A nanobody against a staphylococcal accessory regulator

The surface this nanobody covers takes in the end of a helix and the acidic loop that follows it, a neighbouring pair of strands with the loop between them, and the start of another helix. It belongs to a protein of the staphylococcal accessory regulator family, from Staphylococcus. All structures and binding outcomes here come from computed models of the interface, and none is measured.

The target sequence is: MKLEEALIVSNEVRKAIKRKSKLSAFDYYVWSELISIYIEQDSVIYIKSFVEGISQKTKIDKMKVVTSLKKLDYIGFIHKHKSDIDERKVYLSVDKKQYELFKDLSQSVTEQLKKLH

The starting nanobody is: QVQLQESGGGLVQAGGSLRLSCAASGTSISPYTMGWYRQAPGKEREFVAAINSLDRTKYADSVKGRFTISRDNAKNTVYLQMNSLKPEDTAVYYCAVRLGLSGNLGDVDYWGQGTQVTVSS

A model of the two together, with the target as the first chain:
């Protein structure tokens, strides 16, 4: 794939995500990463560990990841929980309605991108 | 705050079945991972089963194939179906809210009061 074709595709992906979800591409990425981890891992997902992992993988500042998670929680796309056993521990989860919403939006974005052939 | 009330315990013959229920109040269980633990006399409390918000489950090796954890979010209730019961299953069974699916005791956020299960030979 040529660079200019990749840039066009990238822009169309960004537009589709924004249109369907009102999220930036980065917010959508953070959301998709959390869901992927949540469906596959048994361990608790602490916000601090998740933020560190995303920041290391993407080289994007931790604060931008934290801001993205706050937005996702505020709009009801994920759950942030404060632990009663240690109030400094914040952990993350995804319920069935949120998972189904992600699957529906992901499918909608994918279908829109297929039409760009 | 979450309140957990277990029921369904009792005396049963070996090979028999029981179904435990854990009714939660104070919040919806739908976003949480729920679990069952048990404690026999003179032993440490041990993990039995857990179910997360997406219905993924994990079981202790000692109960796999015999016990089934389930949840009904509309009734705000978690169940433990116990089949093919053995005398070594005798214990107080506790419902719990967990931080994740791992059986680590340090990841239990809330405990219920417990219900006695006694399996006679």
């Amino acid at each position: 794939m040529k660079l200019e074709e990749a840039l066009i595709v990238s822009n169309e992906v960004r537009k589709a995500i924004k249109r369907k979800s009102k999220l930036s591409a980065f917010d959508y990425y953070v959301w998709s990463e959390l869901i992927s981890i949540y469906i596959e891992q048994d361990s608790v997902i602490y916000i601090k560990s998740f933020v560190e992992g995303i920041s290391q993988k993407t080289k994007i500042d931790k604060m931008k990841v934290v801001t993205s998670l706050k937005k996702l929680d505020y709009i009801g796309f994920i759950h942030k929980h404060k632990s009663d056993i240690d109030e400094r521990k914040v952990y993350l989860s995804v319920d069935k309605k949120q998972y189904e919403l992600f699957k529906d939006l992901s499918q909608s974005v994918t279908e829109q991108l297929k039409k760009l052939h | 705050q979450v309140q957990l009330q277990e029921s369904g315990g009792g005396l049963v013959q070996a090979g028999g079945s029981l179904r435990l229920s854990c009714a939660a109040s104070g919040t919806s269980i739908s976003p949480y991972t729920m679990g069952w633990y048990r404690q026999a006399p003179g032993k440490e409390r041990e993990f039995v089963a857990a179910i997360n918000s997406l219905d993924r489950t994990k079981y202790a090796d000692s109960v796999k194939g015999r016990f089934t954890i389930s949840r009904d979010n509309a009734k705000n209730t978690v169940y433990l179906q116990m089949n093919s019961l053995k005398p070594e299953d005798t214990a107080v069974y506790y419902c719990a809210v967990r931080l994740g699916l791992s059986g680590n005791l340090g990841d239990v956020d809330y405990w219920g009061q417990g219900t006695q299960v006694t399996v006679s030979s």

Residues are numbered sequentially along each chain, without an antibody numbering scheme. At the start, the binder's CDR1 rests on target H79 and H81. CDR2 sets L54 among target Y38, D95, K96 and Y99, with charged residues beside it reaching K96 and D42. CDR3 runs past target D42, V44 and Y91 to the loop around D84. Each mutant is built on the best design so far, the incumbent, and compared with it. Edits always name binder residues.

We begin with L99M in CDR3, and the predicted effect is strongly negative. The leucine lies against target V44 and Y91, whereas the mutant has no reliable placement on the target. Methionine is also hydrophobic, though unbranched and more flexible, and the contacts do not explain so large a loss.

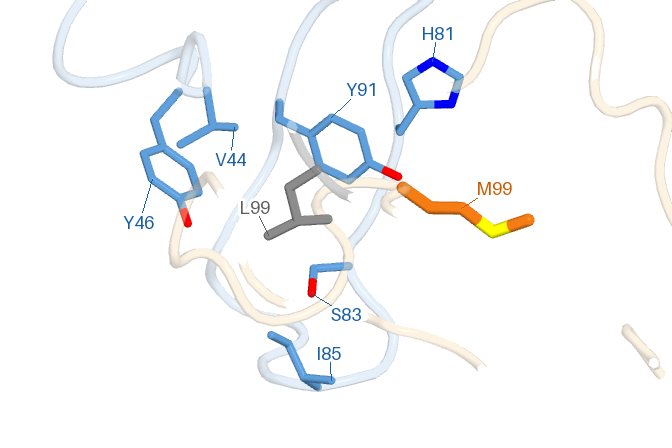
L99M laid onto the earlier design's pose near target V44, Y46 and Y91, with the old side chain gray, the new one orange and target residues blue. Only one of the repeated predictions is pictured each time, with dashes for its possible hydrogen bonds; the description keeps to bonds found in a majority of the models.

L54D, in CDR2, is expected to hurt badly. Leucine nestles among target Y38, D95, K96 and Y99, and with aspartate the model cannot settle on a complex. Plausibly, the aromatic rings want a nonpolar partner, and a carboxylate next to D95 is unwelcome even with K96 nearby.

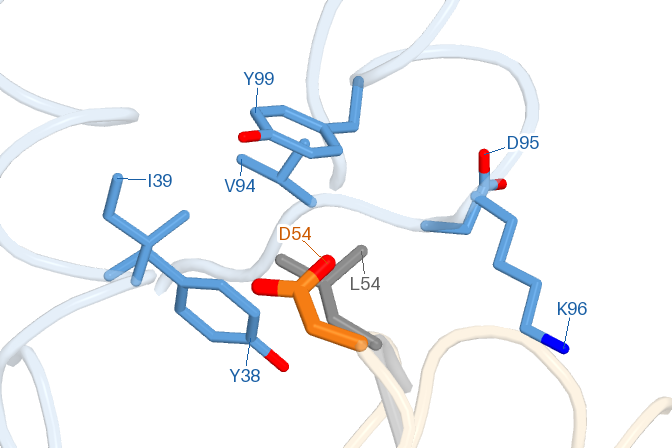
L54D laid onto the earlier design's pose among target Y38, D95, K96 and Y99.

With L54T and R56Q together, the modelled interface deteriorates sharply, and the docking is uncertain. Threonine offers less nonpolar surface than leucine. Glutamine lacks the charge of R56, which forms a salt bridge with target D42 and hydrogen bonds to the backbone of I39 and Q41. Either edit could be responsible.

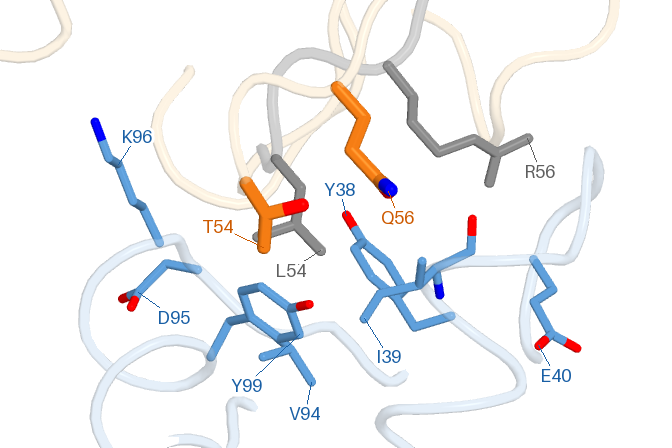
L54T and R56Q with target Y38, I39, K96 and Y99.

The CDR3 pair S102N and V108I is predicted to diminish binding greatly. S102 makes a backbone-to-backbone hydrogen bond with target D42, while V108 only grazes I85. Both replacements are larger, but without a trustworthy model of the complex we cannot say which matters.

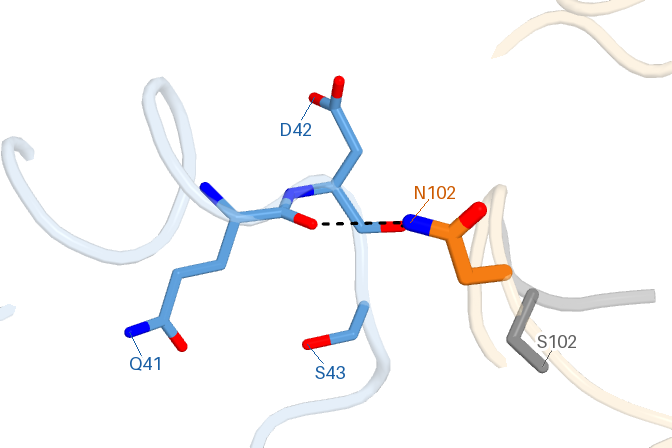
S102N beside target Q41, D42 and S43.

For R56H with K58R, the predicted effect is heavily negative. Both original residues form salt bridges with target D42, and the mutant finds no dependable binding position. Arginine preserves the charge at 58, but histidine is shorter and mostly neutral, so this pair may serve the acidic loop less well.

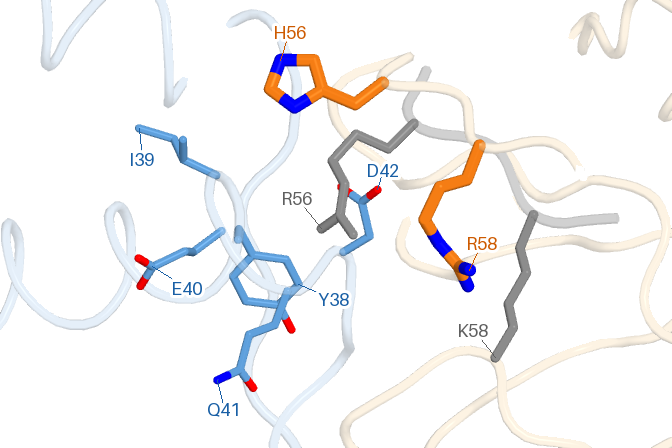
R56H and K58R near target I39, Q41 and D42.

G100V, in CDR3, is expected to do substantial harm. The glycine just brushes target D42 and V44, yet valine leaves the complex unresolved. There may be no room for a branched side chain, or the loop may need a backbone shape that glycine adopts more easily.

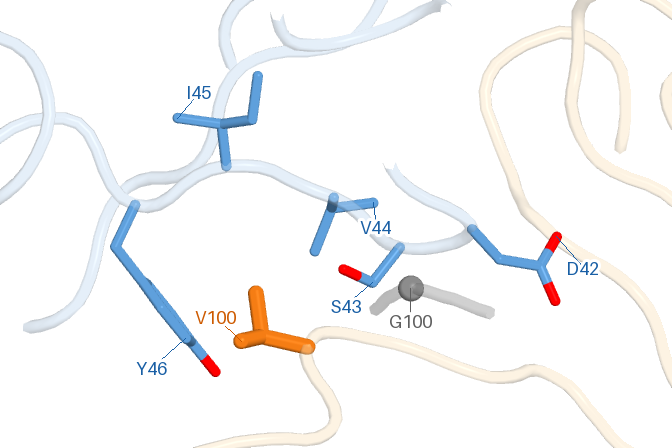
G100V alongside target D42, S43 and V44.

Next come R56K and Y110E, and the modelled interface improves. Lysine keeps the salt bridge to target D42 and the hydrogen bond to the I39 backbone, though the bond to Q41 goes. Glutamate gives up the tyrosine's hydrogen bond and packing with target D84, putting like charges close together. Elsewhere, binder S102 now leans on D42. These contacts do not readily explain the gain, and neither edit can claim it alone. Both enter the new incumbent.

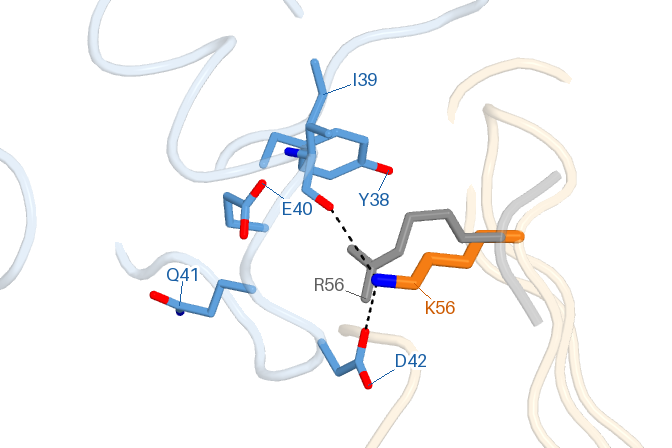
R56K near target I39, Q41 and D42.

Y32F, in CDR1, is predicted to diminish binding. Phenylalanine still meets target H81, as tyrosine does, but binder L99 loses a contact it has in the incumbent, with target Y46. The missing hydroxyl may help position the loops, although it makes no evident hydrogen bond to the target.

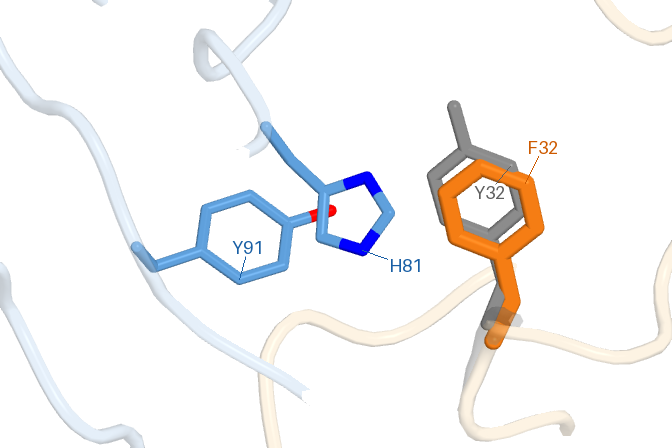
Y32F with target H81 and Y91.

Combining L99M with D109L is expected to help. Methionine keeps target V44 and Y91 while letting go of Y46. At 109, aspartate hydrogen bonds to target S83 and the D84 backbone but sits near the negative D84 side chain; leucine lies against Y91 instead. Binder E110 no longer crowds D84, and K58 loses its salt bridge to D42. Less repulsion and more hydrophobic contact could explain the gain. Notice that L99M on its own fared very poorly in the starting design, so its effect appears to depend on the surrounding sequence. Both edits are carried forward.

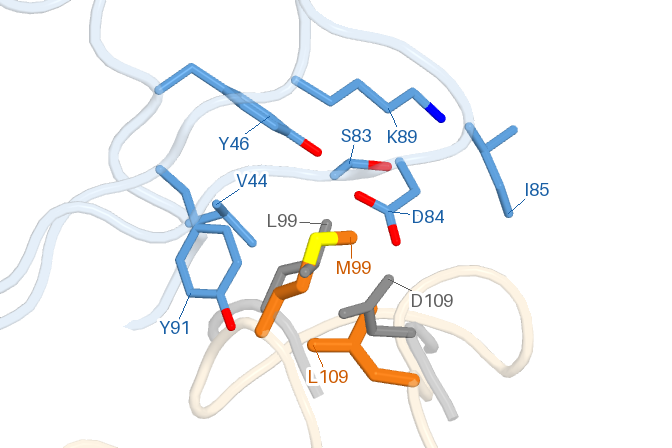
D109L and L99M with target V44, D84 and Y91.

With L101V, in CDR3, the modelled interface deteriorates. Valine retains both the backbone hydrogen bond and the packing with target D42, and binder K58 even regains its salt bridge. The contacts leave this loss unexplained.

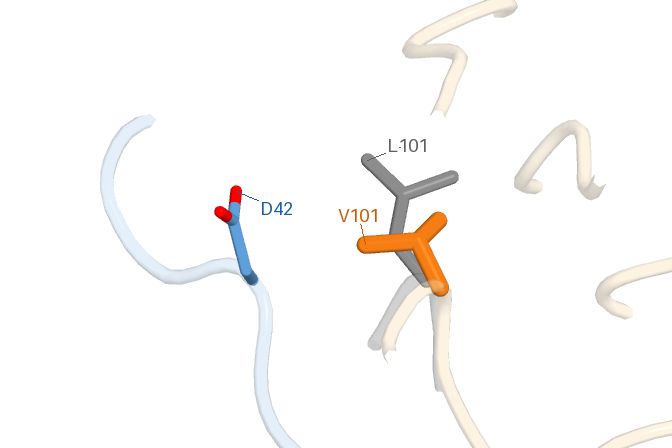
L101V next to target D42.

T33I, in CDR1, has a strongly negative predicted effect. Threonine makes only glancing contact with target Y38, and isoleucine yields no credible bound arrangement. Perhaps the added bulk or the lost hydroxyl disturbs the neighbouring loops.

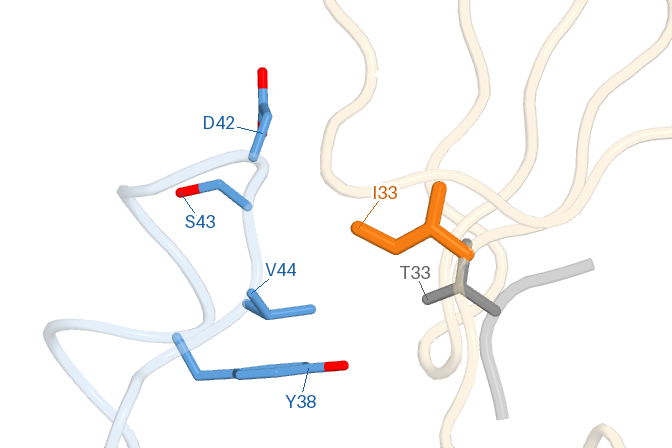
T33I near target Y38, D42 and V44.

K56I together with S102R is expected to hurt considerably. Isoleucine touches target I39 but forfeits the lysine's hydrogen bond there and its salt bridge to D42. Arginine keeps the backbone bond at 102 without adding a salt bridge. Binder K58 pairs with D42 again, while E110 returns close to D84. Losing the charge at 56 is a plausible cause, though it is not isolated.

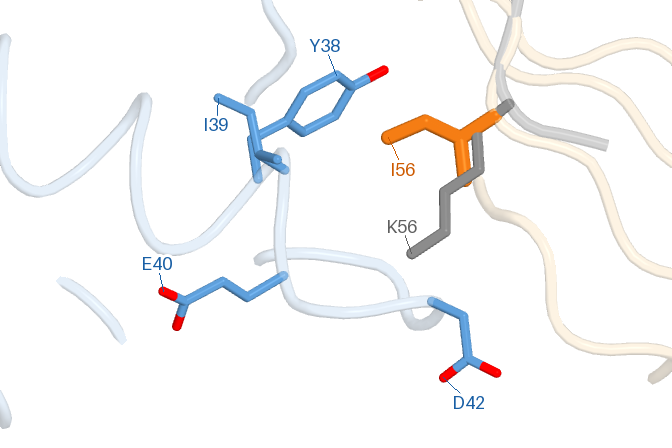
K56I with target Y38, I39 and D42.

D55E and K56R, side by side in CDR2, are predicted to weaken binding severely. In the incumbent, D55 pairs with target K96 and K56 with D42; the mutant cannot be placed with any certainty. Both charges are preserved, so reach and shape may matter. Arginine at 56 bridges D42 in the starting design, which casts some suspicion on the longer glutamate without settling the question.

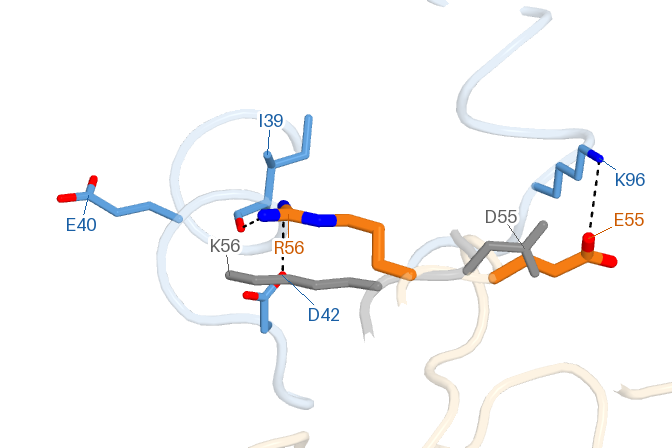
K56R and D55E with target D42 and K96.

S102V is predicted to boost binding. Valine preserves the backbone hydrogen bond to target D42 and adds close contact with D42 and S43, while binder K58 recovers its salt bridge. This gain belongs to a single edit, and suggests that a compact nonpolar side chain fits well against the loop. The incumbent now includes V102.

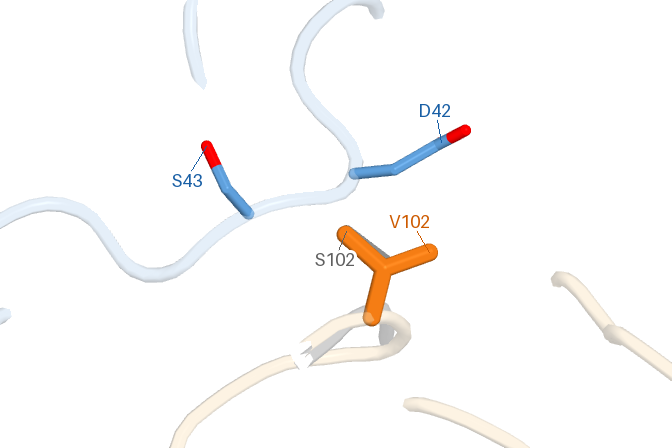
S102V beside target D42 and S43.

When M99P joins V102R, the modelled interface deteriorates a great deal. Proline still contacts target V44 and Y91. Arginine keeps its contacts with D42 and trades packing against S43 for a hydrogen bond. Little in these contacts accounts for the drop; proline might strain CDR3, or arginine might be too bulky.

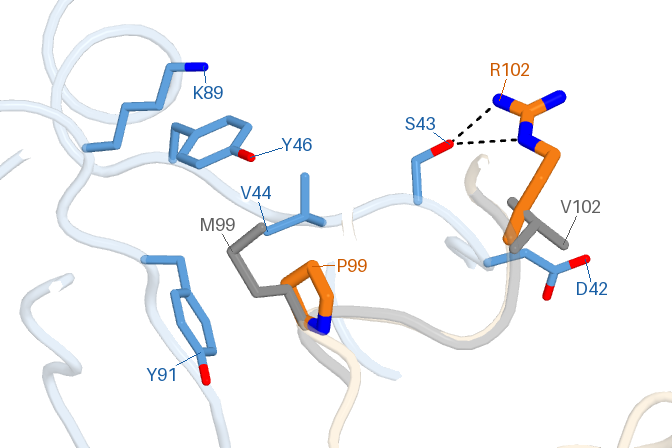
M99P and V102R with target D42, S43, V44 and Y91.

For Y32S with K56S, the predicted effect is negative. Neither serine holds a lasting contact with the target, so the ring against H81, the bond to I39 and the salt bridge from 56 to D42 all disappear. Binder V102 also slips off S43. Both side chains seem too short to reach, and the incumbent stands.

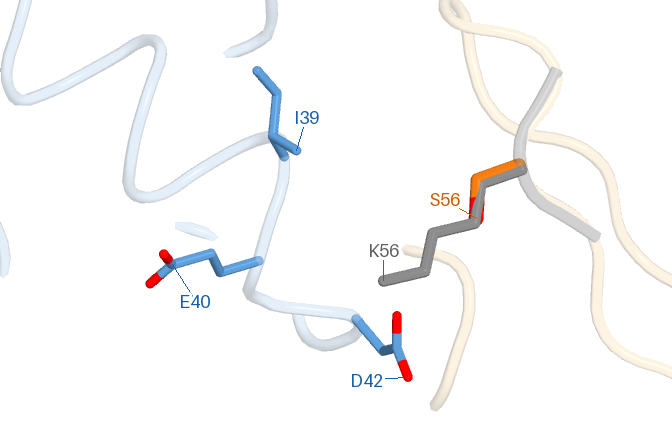
K56S near target I39, E40 and D42.

The best design overall is therefore the S102V mutant, carrying R56K, L99M, S102V, D109L and Y110E. Its interface is confidently modelled, and its predicted binding is far better than that of the starting nanobody.

Its sequence is: QVQLQESGGGLVQAGGSLRLSCAASGTSISPYTMGWYRQAPGKEREFVAAINSLDKTKYADSVKGRFTISRDNAKNTVYLQMNSLKPEDTAVYYCAVRMGLVGNLGDVLEWGQGTQVTVSS

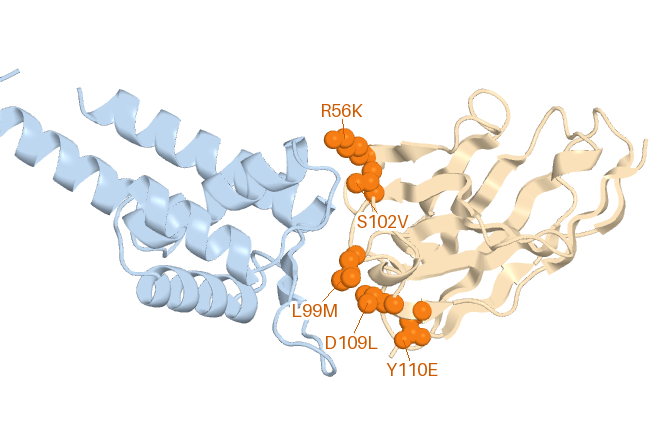
The final complex, with the target pale blue, the binder pale orange and side chains that differ from the start as orange spheres.

What does this target want? Around target D42, the predictions favor positive side chains, with lysines at binder 56 and 58, plus backbone hydrogen bonds from leucine 101 and a compact valine 102. At the helices, they favor leucine 54 against target Y38 and Y99, and aspartate 55 facing K96, with serine 53 bonding to Y38 and the V94 backbone.

Along the strands, the favored design sets proline 31 against target H79 and tyrosine 32 against H81. Hydrophobic residues at 99 and 109 cover target V44 and Y91, with methionine 99 favored only in the company of leucine 109.

The predictions argue against aspartate at 54, valine at 100 and isoleucine at 33. More tentatively, because the evidence comes from paired edits, they discourage losing the charge at 56, placing arginine at 102 or proline at 99, and keeping an acid at 109 beside target D84. Even conservative swaps, such as Y32F and L101V, are expected to cost binding on this surface.